The starting design is a 79-residue minibinder with three helices, set against a mostly helical face of an ArnR1-like winged helix-turn-helix domain-containing protein from unclassified Candidatus Bathyarchaeota. Nothing here was measured: every structure and outcome is a computer prediction.

Target sequence: MENFALIPRLSGKSAKRNRMEIYIDVLKAINAGVCKPTNIMYRSNLCWRPLKEVLSELEVLGLIRKEKVETKSGTRKRSIYLITERGKSVLKKVSELELEFTKVFSKVLQPIYEKV

Starting binder: MSEEDELSEKQQRFLAGLLMDHAVERMGIEGGLSKEQQREAFKEWIERVKHKFSPEFIKILEEGFEESMKKFWKAKAQQ

Folding the sequences together gives this model.
């Protein structure tokens, strides 16, 4: 399992995803270059309204930024989301903390196996 | 110089609260850990990561843990 995958899979219906898992999944999608809201929605397995709330909170915190991009023709604007340097820093800190938490948590649950 | 790589105190507190709520929930529900066991696990966790983070951020994590523990035990007591 890769470092950022301490949240190994978030299926199409994670009925009990913790709030942290949701925020980190969205931030990871954006860090991977998924910039359009509809694509972020699919990548993070969120409906539009929950995603809109998460994006707003991440933006207020300065972890992502919304950029309005006009087409070449200039006929309209569309919004894309880009990760900030602070957003990248959050992902690094989360990855390091989660990796070590998993080791500690696995160790705490192992007493049953070590008795055998 | 890029101070934009550094998290503000508000950002650090948000992160700590989010992480600690998640960790306390996992230990208490998935792990079935007692209050004392949660504190022991947290101490070990901090020891493993303490060299990777500033003392200021570690303190924020410790404060976040205590806040999350209060919320978790209060909610559990009200079941």
């Amino acid at each position: 399992m890769e470092n950022f995958a301490l949240i190994p899979r978030l299926s199409g219906k994670s009925a009990k995803r913790n709030r942290m898992e949701i925020y980190i999944d969205v931030l990871k999608a954006i860090n991977a270059g998924v910039c359009k809201p509809t694509n972020i929605m699919y990548r993070s397995n969120l409906c539009w309204r929950p995603l809109k709330e998460v994006l707003s909170e991440l933006e207020v915190l300065g972890l992502i930024r919304k950029e309005k991009v006009e087409t070449k023709s200039g006929t309209r604007k569309r919004s894309i989301y880009l990760i900030t340097e602070r957003g990248k820093s959050v992902l690094k800190k989360v990855s390091e903390l989660e990796l070590e938490f998993t080791k500690v948590f696995s160790k705490v649950l192992q007493p049953i196996y070590e008795k055998v | 110089m890029s101070e934009e790589d550094e998290l503000s105190e508000k950002q650090q507190r948000f992160l700590a609260g989010l992480l600690m709520d998640h960790a306390v929930e996992r230990m208490g529900i998935e792990g079935g850990l007692s209050k004392e066991q949660q504190r022991e696990a947290f101490k070990e966790w901090i020891e493993r990561v303490k060299h990777k983070f500033s003392p200021e951020f570690i303190k924020i994590l410790e404060e976040g843990f205590e806040e999350s523990m209060k919320k978790f035990w209060k909610a559990k007591a009200q079941q």

The binder's first helix stretches from target Leu61 and Tyr23, past Met20, to Phe101 and Phe105. Its second helix lies along target Leu97, Glu100 and Val104, and its third touches Lys93 and Leu97. Each candidate below makes one or two swaps in the parent sequence, meaning the best binder so far, and is compared with it.

F53I changes a loop phenylalanine that rests on target Lys93, Glu96 and Leu97. The swap is predicted to be neutral, and the parent sequence stays. Isoleucine only grazes Leu97, which suggests that the ring's broader contact is worth less than it appears.

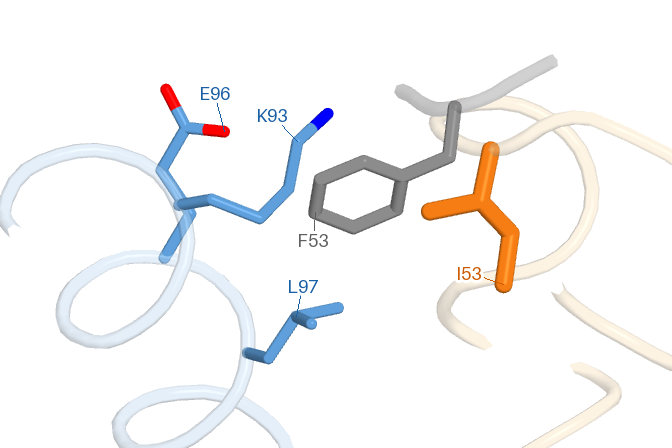
F53I beside target Lys93, Glu96 and Leu97, with the old side chain in gray, the new one in orange and target residues in blue. Each close-up shows one of several predicted models, with close polar atoms joined by dashes; the description keeps to bonds found in a majority of the models.

L33V shortens the loop leucine that touches target Val108. This candidate is inferior by the score. Valine still reaches Val108, but binder Arg48 loses contact with target Val104, so the longer leucine may help seat this end of the binder.

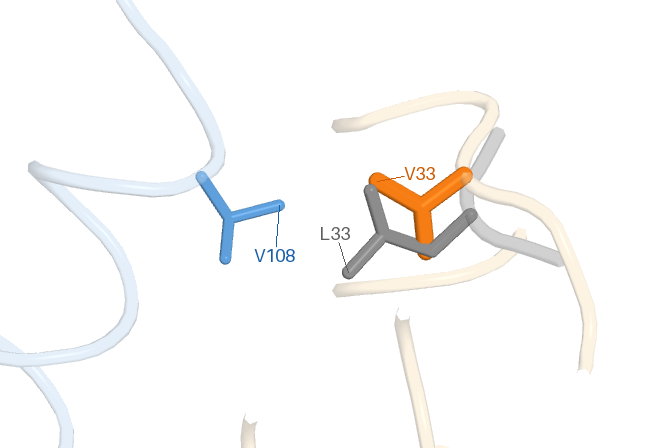
L33V next to target Val108.

In the second helix, K52Y replaces a lysine that forms a salt bridge with target Glu100. The change is predicted to be strongly deleterious. Tyrosine finds no lasting partner, and binder Leu33 comes away from target Val108. Losing the charge pair is the likeliest cause, since a neutral ring cannot balance a glutamate.

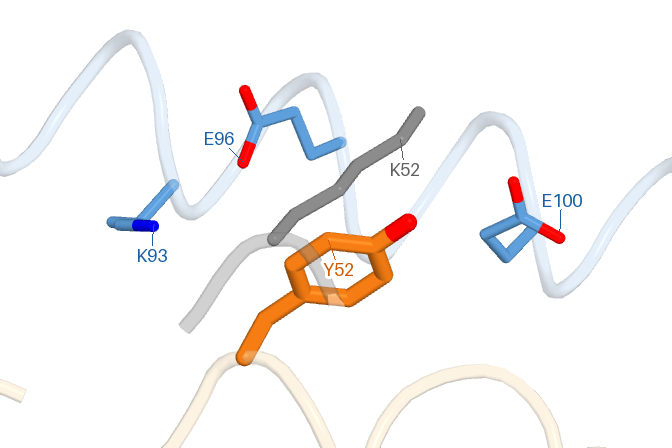
K52Y with target Lys93, Glu96 and Glu100.

R26F swaps out a first-helix arginine lying against target Phe101 and Phe105. By the score, the result is inferior. The new ring keeps Phe105 but trades Phe101 for target Pro8 and Leu10, while binder His22 and Glu30 also pick up contacts near the target's N terminus. Those additions apparently do not make up for the arginine.

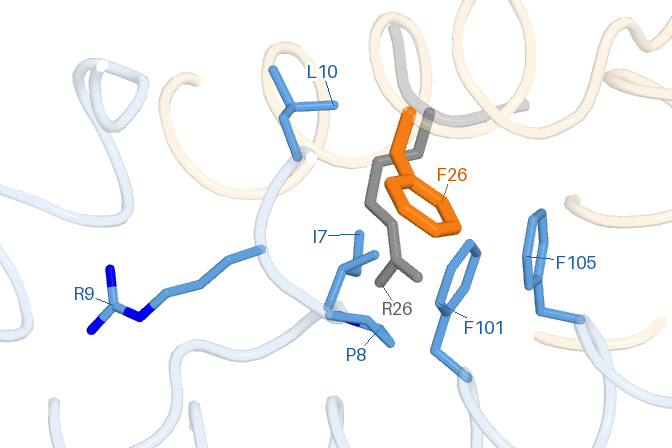
R26F among target Ile7, Pro8, Arg9, Leu10, Phe101 and Phe105.

W45Y alters a second-helix tryptophan that hydrogen-bonds to the backbone of target Leu97 and presses against Leu97, Glu100 and Phe101. This swap is predicted to be beneficial and enters the parent sequence. Tyrosine preserves the bond and the same neighbors, although binder Arg26 and Arg48 give up some packing. The smaller ring may fit more comfortably, but the contacts alone do not explain the gain.

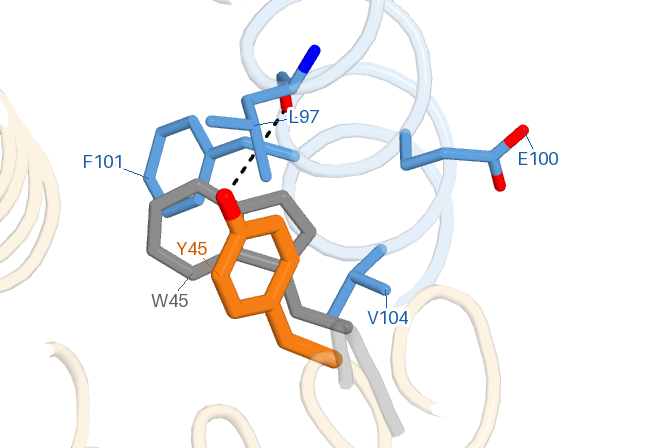
W45Y against target Leu97, Glu100, Phe101 and Val104.

L7V trims a leucine in the binder's opening loop, where it meets target Val90 and Lys93. The candidate is far inferior by the score. Valine leaves both and merely brushes target Arg86. It is probably too short to cover this patch, and small packing gains elsewhere do not rescue it.

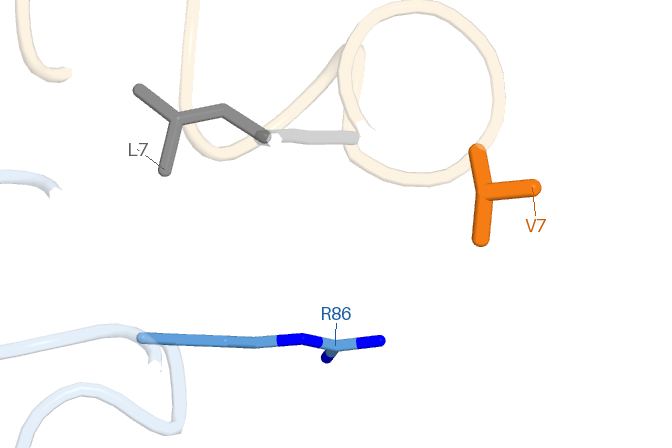
L7V near target Arg86, with the old binder overlaid on the new pose.

H22K replaces a first-helix histidine that hydrogen-bonds to target Asn18 and leans on Asn18 and Met20. The predicted effect is deleterious. Lysine keeps Met20 and forms salt bridges with target Glu21 and Glu98, but lets go of Asn18. Charged groups pay a price for shedding water, so the new pairs may be worth less than the histidine's fit.

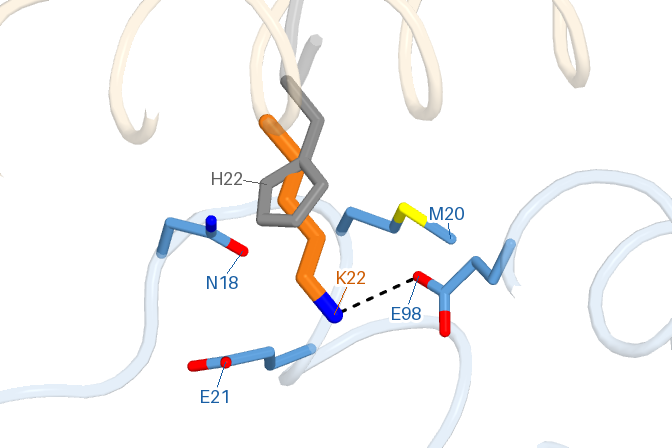
H22K with target Asn18, Met20, Glu21 and Glu98.

K10H+V49F changes a first-helix lysine that skims target Leu61 and a second-helix valine tucked against target Leu97 and Glu100. Together they are predicted to be strongly deleterious. No reliable arrangement of the complex emerges, so there are no new contacts to interpret. Crowding by the phenylalanine is plausible, but neither swap can be singled out.

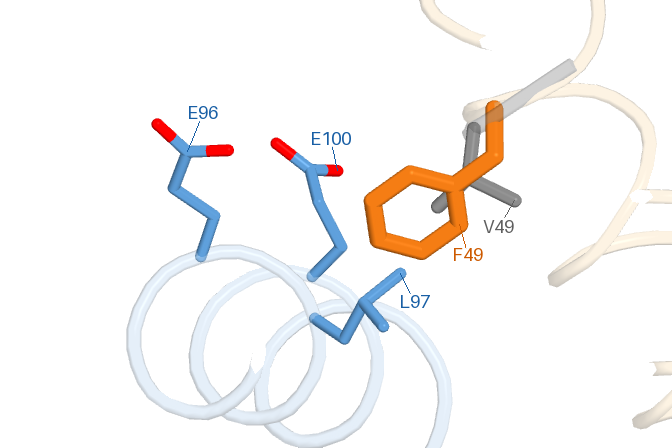
V49F with target Glu96, Leu97 and Glu100.

L7M+H22V revisits the loop leucine on target Val90 and Lys93, and the histidine on target Asn18 and Met20. By the score, this pair is far inferior. Methionine holds only Lys93, valine moves to target Ile7 and Glu21, and several other first-helix contacts disappear. As in the earlier single swaps, Val90 and Asn18 lose these partners, and either loss could contribute.

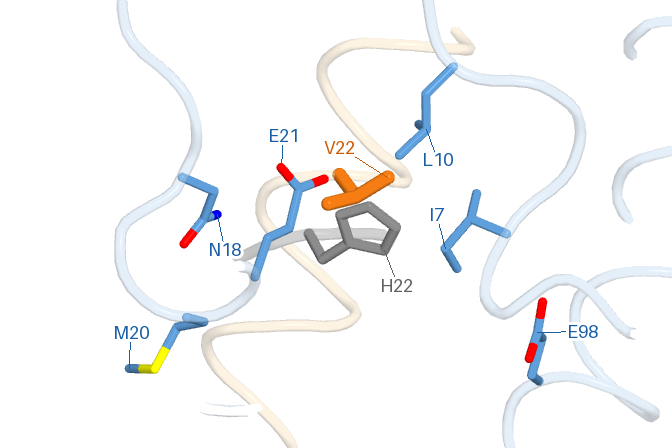
H22V among target Ile7, Leu10, Asn18, Met20, Glu21 and Glu98.

F14E puts a glutamate where a first-helix phenylalanine covers target Tyr23 and Leu61. It is predicted to be deleterious. The glutamate makes no persistent contact, probably because a charged side chain has little to offer this largely nonpolar surface.

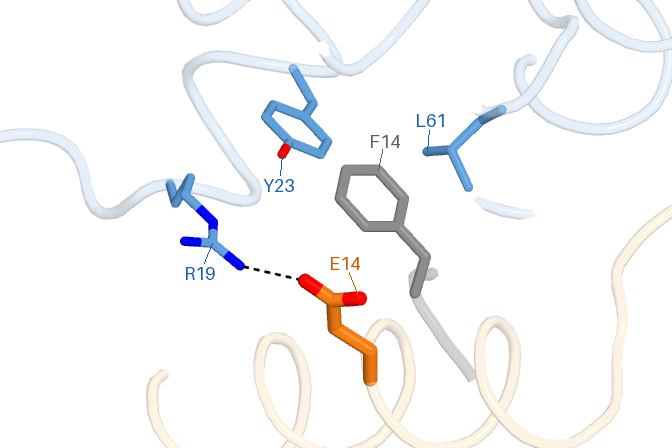
F14E beside target Arg19, Tyr23 and Leu61.

A23F enlarges a first-helix alanine that touches target Phe101. The candidate is level with the parent sequence by the score, so alanine stays. The ring retains Phe101 and adds target Glu98. There seems to be room for bulk here, but little reward for it.

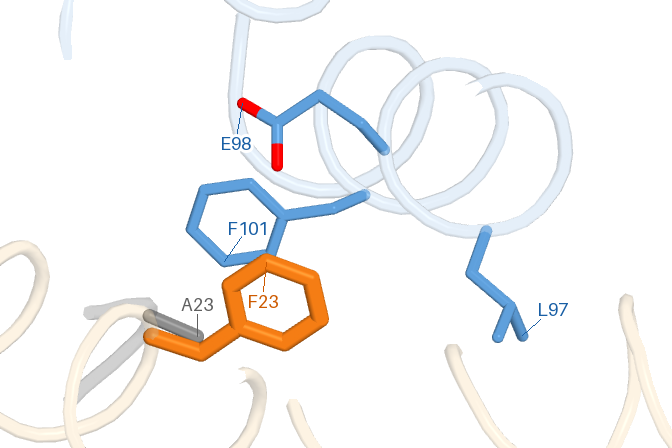
A23F near target Leu97, Glu98 and Phe101.

K10A+L19I makes two swaps in the first helix, at the lysine grazing target Leu61 and at a leucine nestled among target Met20, Val94, Leu97 and Glu98. The pair is superior by the score, and both are carried forward. Each new residue keeps its predecessor's contacts, while target Leu97 gains binder Leu15 as a neighbor and loses binder Val49. Alanine's taste for helices or isoleucine's different shape might help, but their effects cannot be separated.

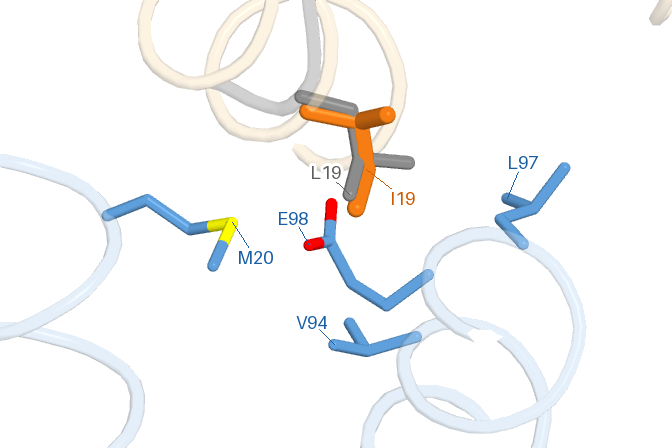
L19I among target Met20, Val94, Leu97 and Glu98.

Q11E+H22R also acts on the first helix. The glutamine hydrogen-bonds to the backbone of target Leu61 and touches Leu63 and Arg86, while the histidine meets target Asn18, Met20 and Glu21. The combination is predicted to be strongly deleterious. Glutamate forms a salt bridge with Arg86 but loses the backbone bond, consistent with its lack of an amide donor. Arginine only just reaches target Glu98. Either change could account for the decline.

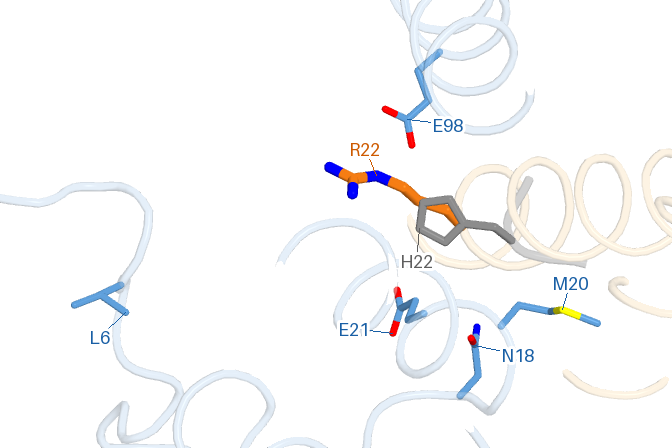
H22R with target Leu6, Asn18, Met20, Glu21 and Glu98.

S8T adds a methyl group to a loop serine with no regular partner on the target. The prediction is neutral, and the swap is not kept. Threonine makes only glancing contact with target Arg86, presumably too little to matter.

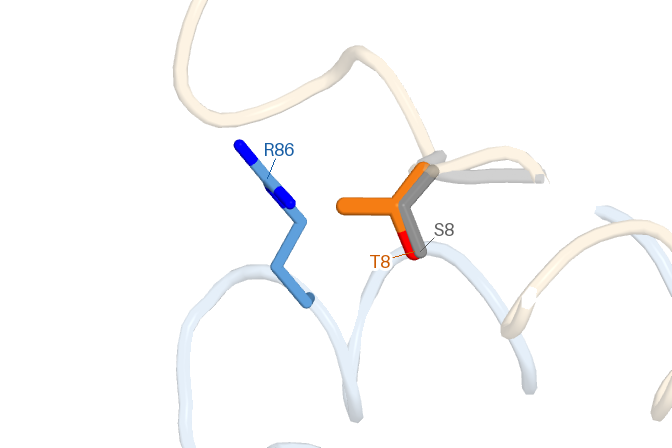
S8T next to target Arg86.

E30Q+F57D changes a first-helix glutamate at the fringe of target Phe105 and Leu109, and a third-helix phenylalanine resting on target Leu97. This candidate proves far inferior by the score. Glutamine skims target Ile112, aspartate has no stable contact, and binder Tyr45 loses its hydrogen bond to Leu97. Replacing a hydrophobic ring with a charge may unsettle that region, though F57D is not tested alone.

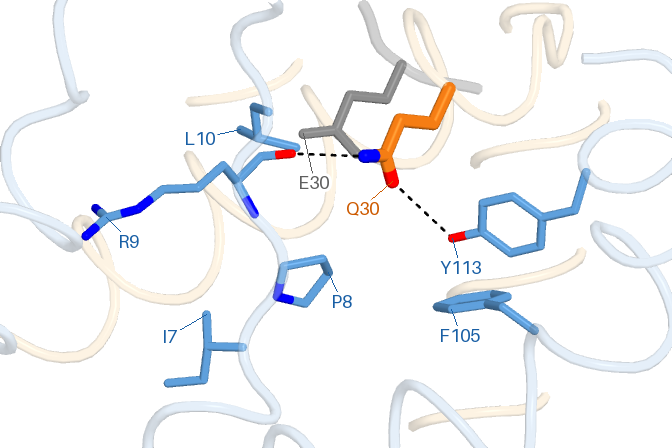
E30Q with target Ile7, Pro8, Arg9, Leu10, Phe105 and Tyr113.

A10V+D21L alters two first-helix residues, an alanine in light contact with target Leu61 and an aspartate with no consistent target partner. The swaps are predicted to be strongly deleterious. The contacts are essentially unchanged and offer no explanation. The cost may lie within the binder, since valine suits helices less well than alanine and the leucine could be left exposed to water.

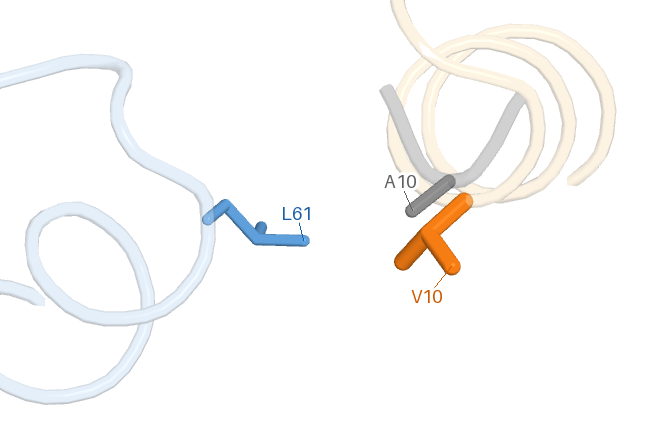
A10V beside target Leu61.

L15Y+E30N replaces a first-helix leucine lying on target Lys93, Val94 and Leu97, along with the glutamate bordering target Phe105 and Leu109. The result is inferior by the score. Tyrosine keeps the leucine's partners and adds target Val90, while asparagine brushes Phe105. The extra contact does not explain a decline, which could come from either swap.

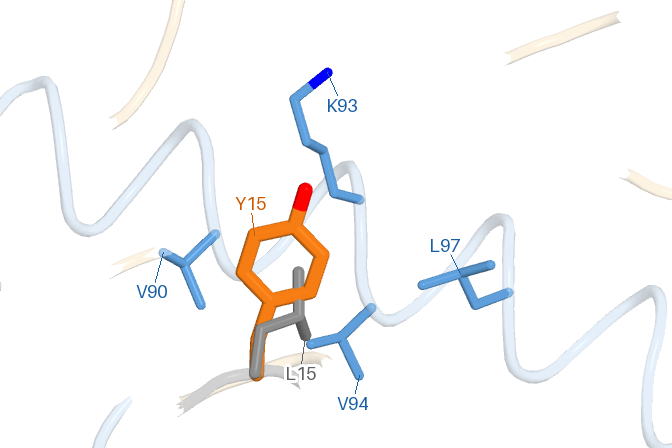
L15Y against target Val90, Lys93, Val94 and Leu97.

Y45E exchanges the second-helix tyrosine that bonds to the backbone of target Leu97 and sits against Leu97, Glu100 and Phe101. A strongly deleterious effect is predicted. Glutamate touches target Phe101 and Val104, but it loses the bond and lands near the negative charge of Glu100, and the binder shifts on the target. Repulsion and the missing ring probably both count. Tryptophan and tyrosine each offer an aromatic surface and a hydrogen-bond donor, and glutamate offers neither.

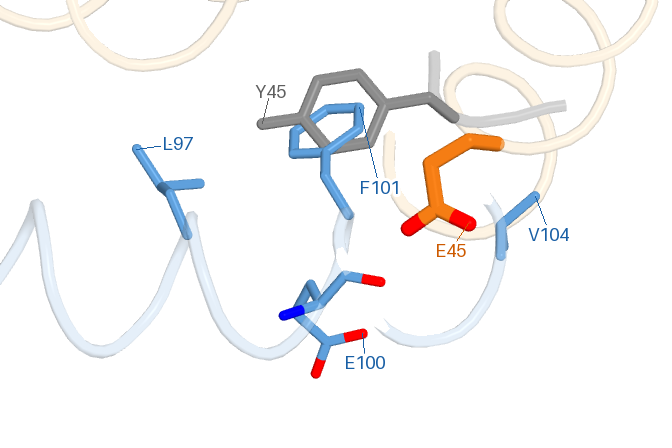
Y45E with target Leu97, Glu100, Phe101 and Val104.

F14W changes the first-helix phenylalanine, which in the current parent sequence contacts target Tyr23, Leu58, Leu61 and Leu63. The candidate is superior by the score and becomes the parent sequence. Tryptophan keeps those neighbors and adds a hydrogen bond to target Glu57, though binder Leu15 and Ile19 shed some packing. Its indole likely helps by covering the nonpolar patch, as glutamate could not, while reaching a polar partner at the edge.

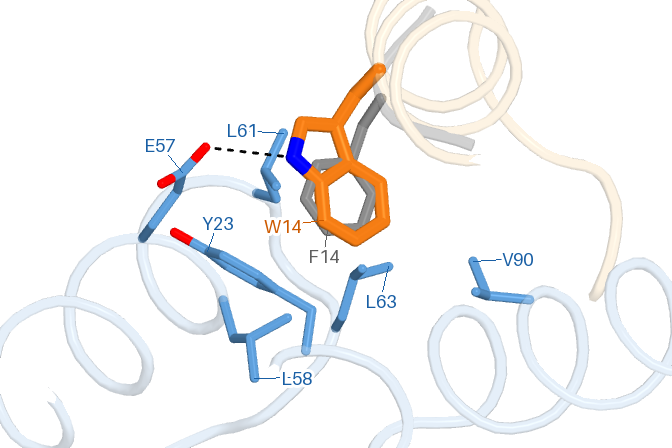
F14W among target Tyr23, Glu57, Leu58, Leu61, Leu63 and Val90.

The best design overall therefore carries K10A+F14W+L19I+W45Y. It is far superior to the starting design by the score, and its interface is predicted with confidence.

Final binder: MSEEDELSEAQQRWLAGLIMDHAVERMGIEGGLSKEQQREAFKEYIERVKHKFSPEFIKILEEGFEESMKKFWKAKAQQ

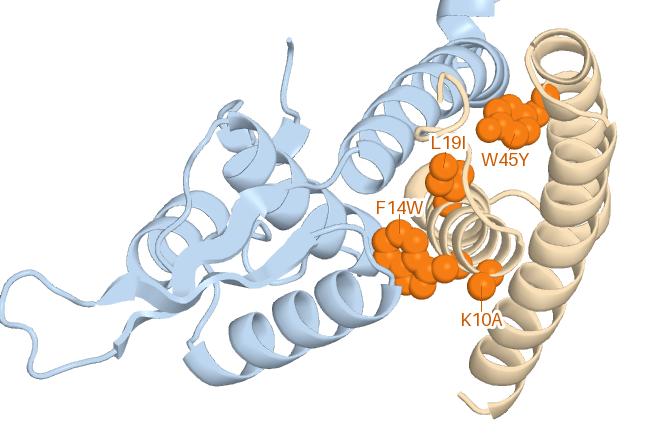
The whole final complex, with the target in pale blue, the binder in pale orange and the side chains changed by K10A+F14W+L19I+W45Y as orange spheres.

Against this target, the predictions favor two aromatic anchors that can also donate a hydrogen bond. Binder Trp14 covers the patch around target Tyr23 and Leu61 and bonds to Glu57, while binder Tyr45 lies against target Phe101 and bonds to the Leu97 backbone. Hydrophobic support comes from binder Leu7 on target Val90, binder Leu33 on target Val108, and binder Ile19 between target Met20 and Val94, the last favored as a pair with binder Ala10. Among polar residues, the predictions favor binder Lys52 opposite target Glu100 and binder His22 beside target Asn18. Binder Gln11 and Phe57 also look worth keeping, though that evidence comes only from double swaps.

The changes to avoid are acidic residues at either aromatic anchor, valine in place of either of those loop leucines, loss of the positive charge at binder position 52, and phenylalanine at position 26. Binder positions 8, 23 and 53 each tolerate the one swap tried. New contacts alone are a poor guide, since several candidates gain packing or salt bridges and still fall behind. The predictions favor swaps that keep a residue's existing partners while refining its shape or adding a well-placed hydrogen bond.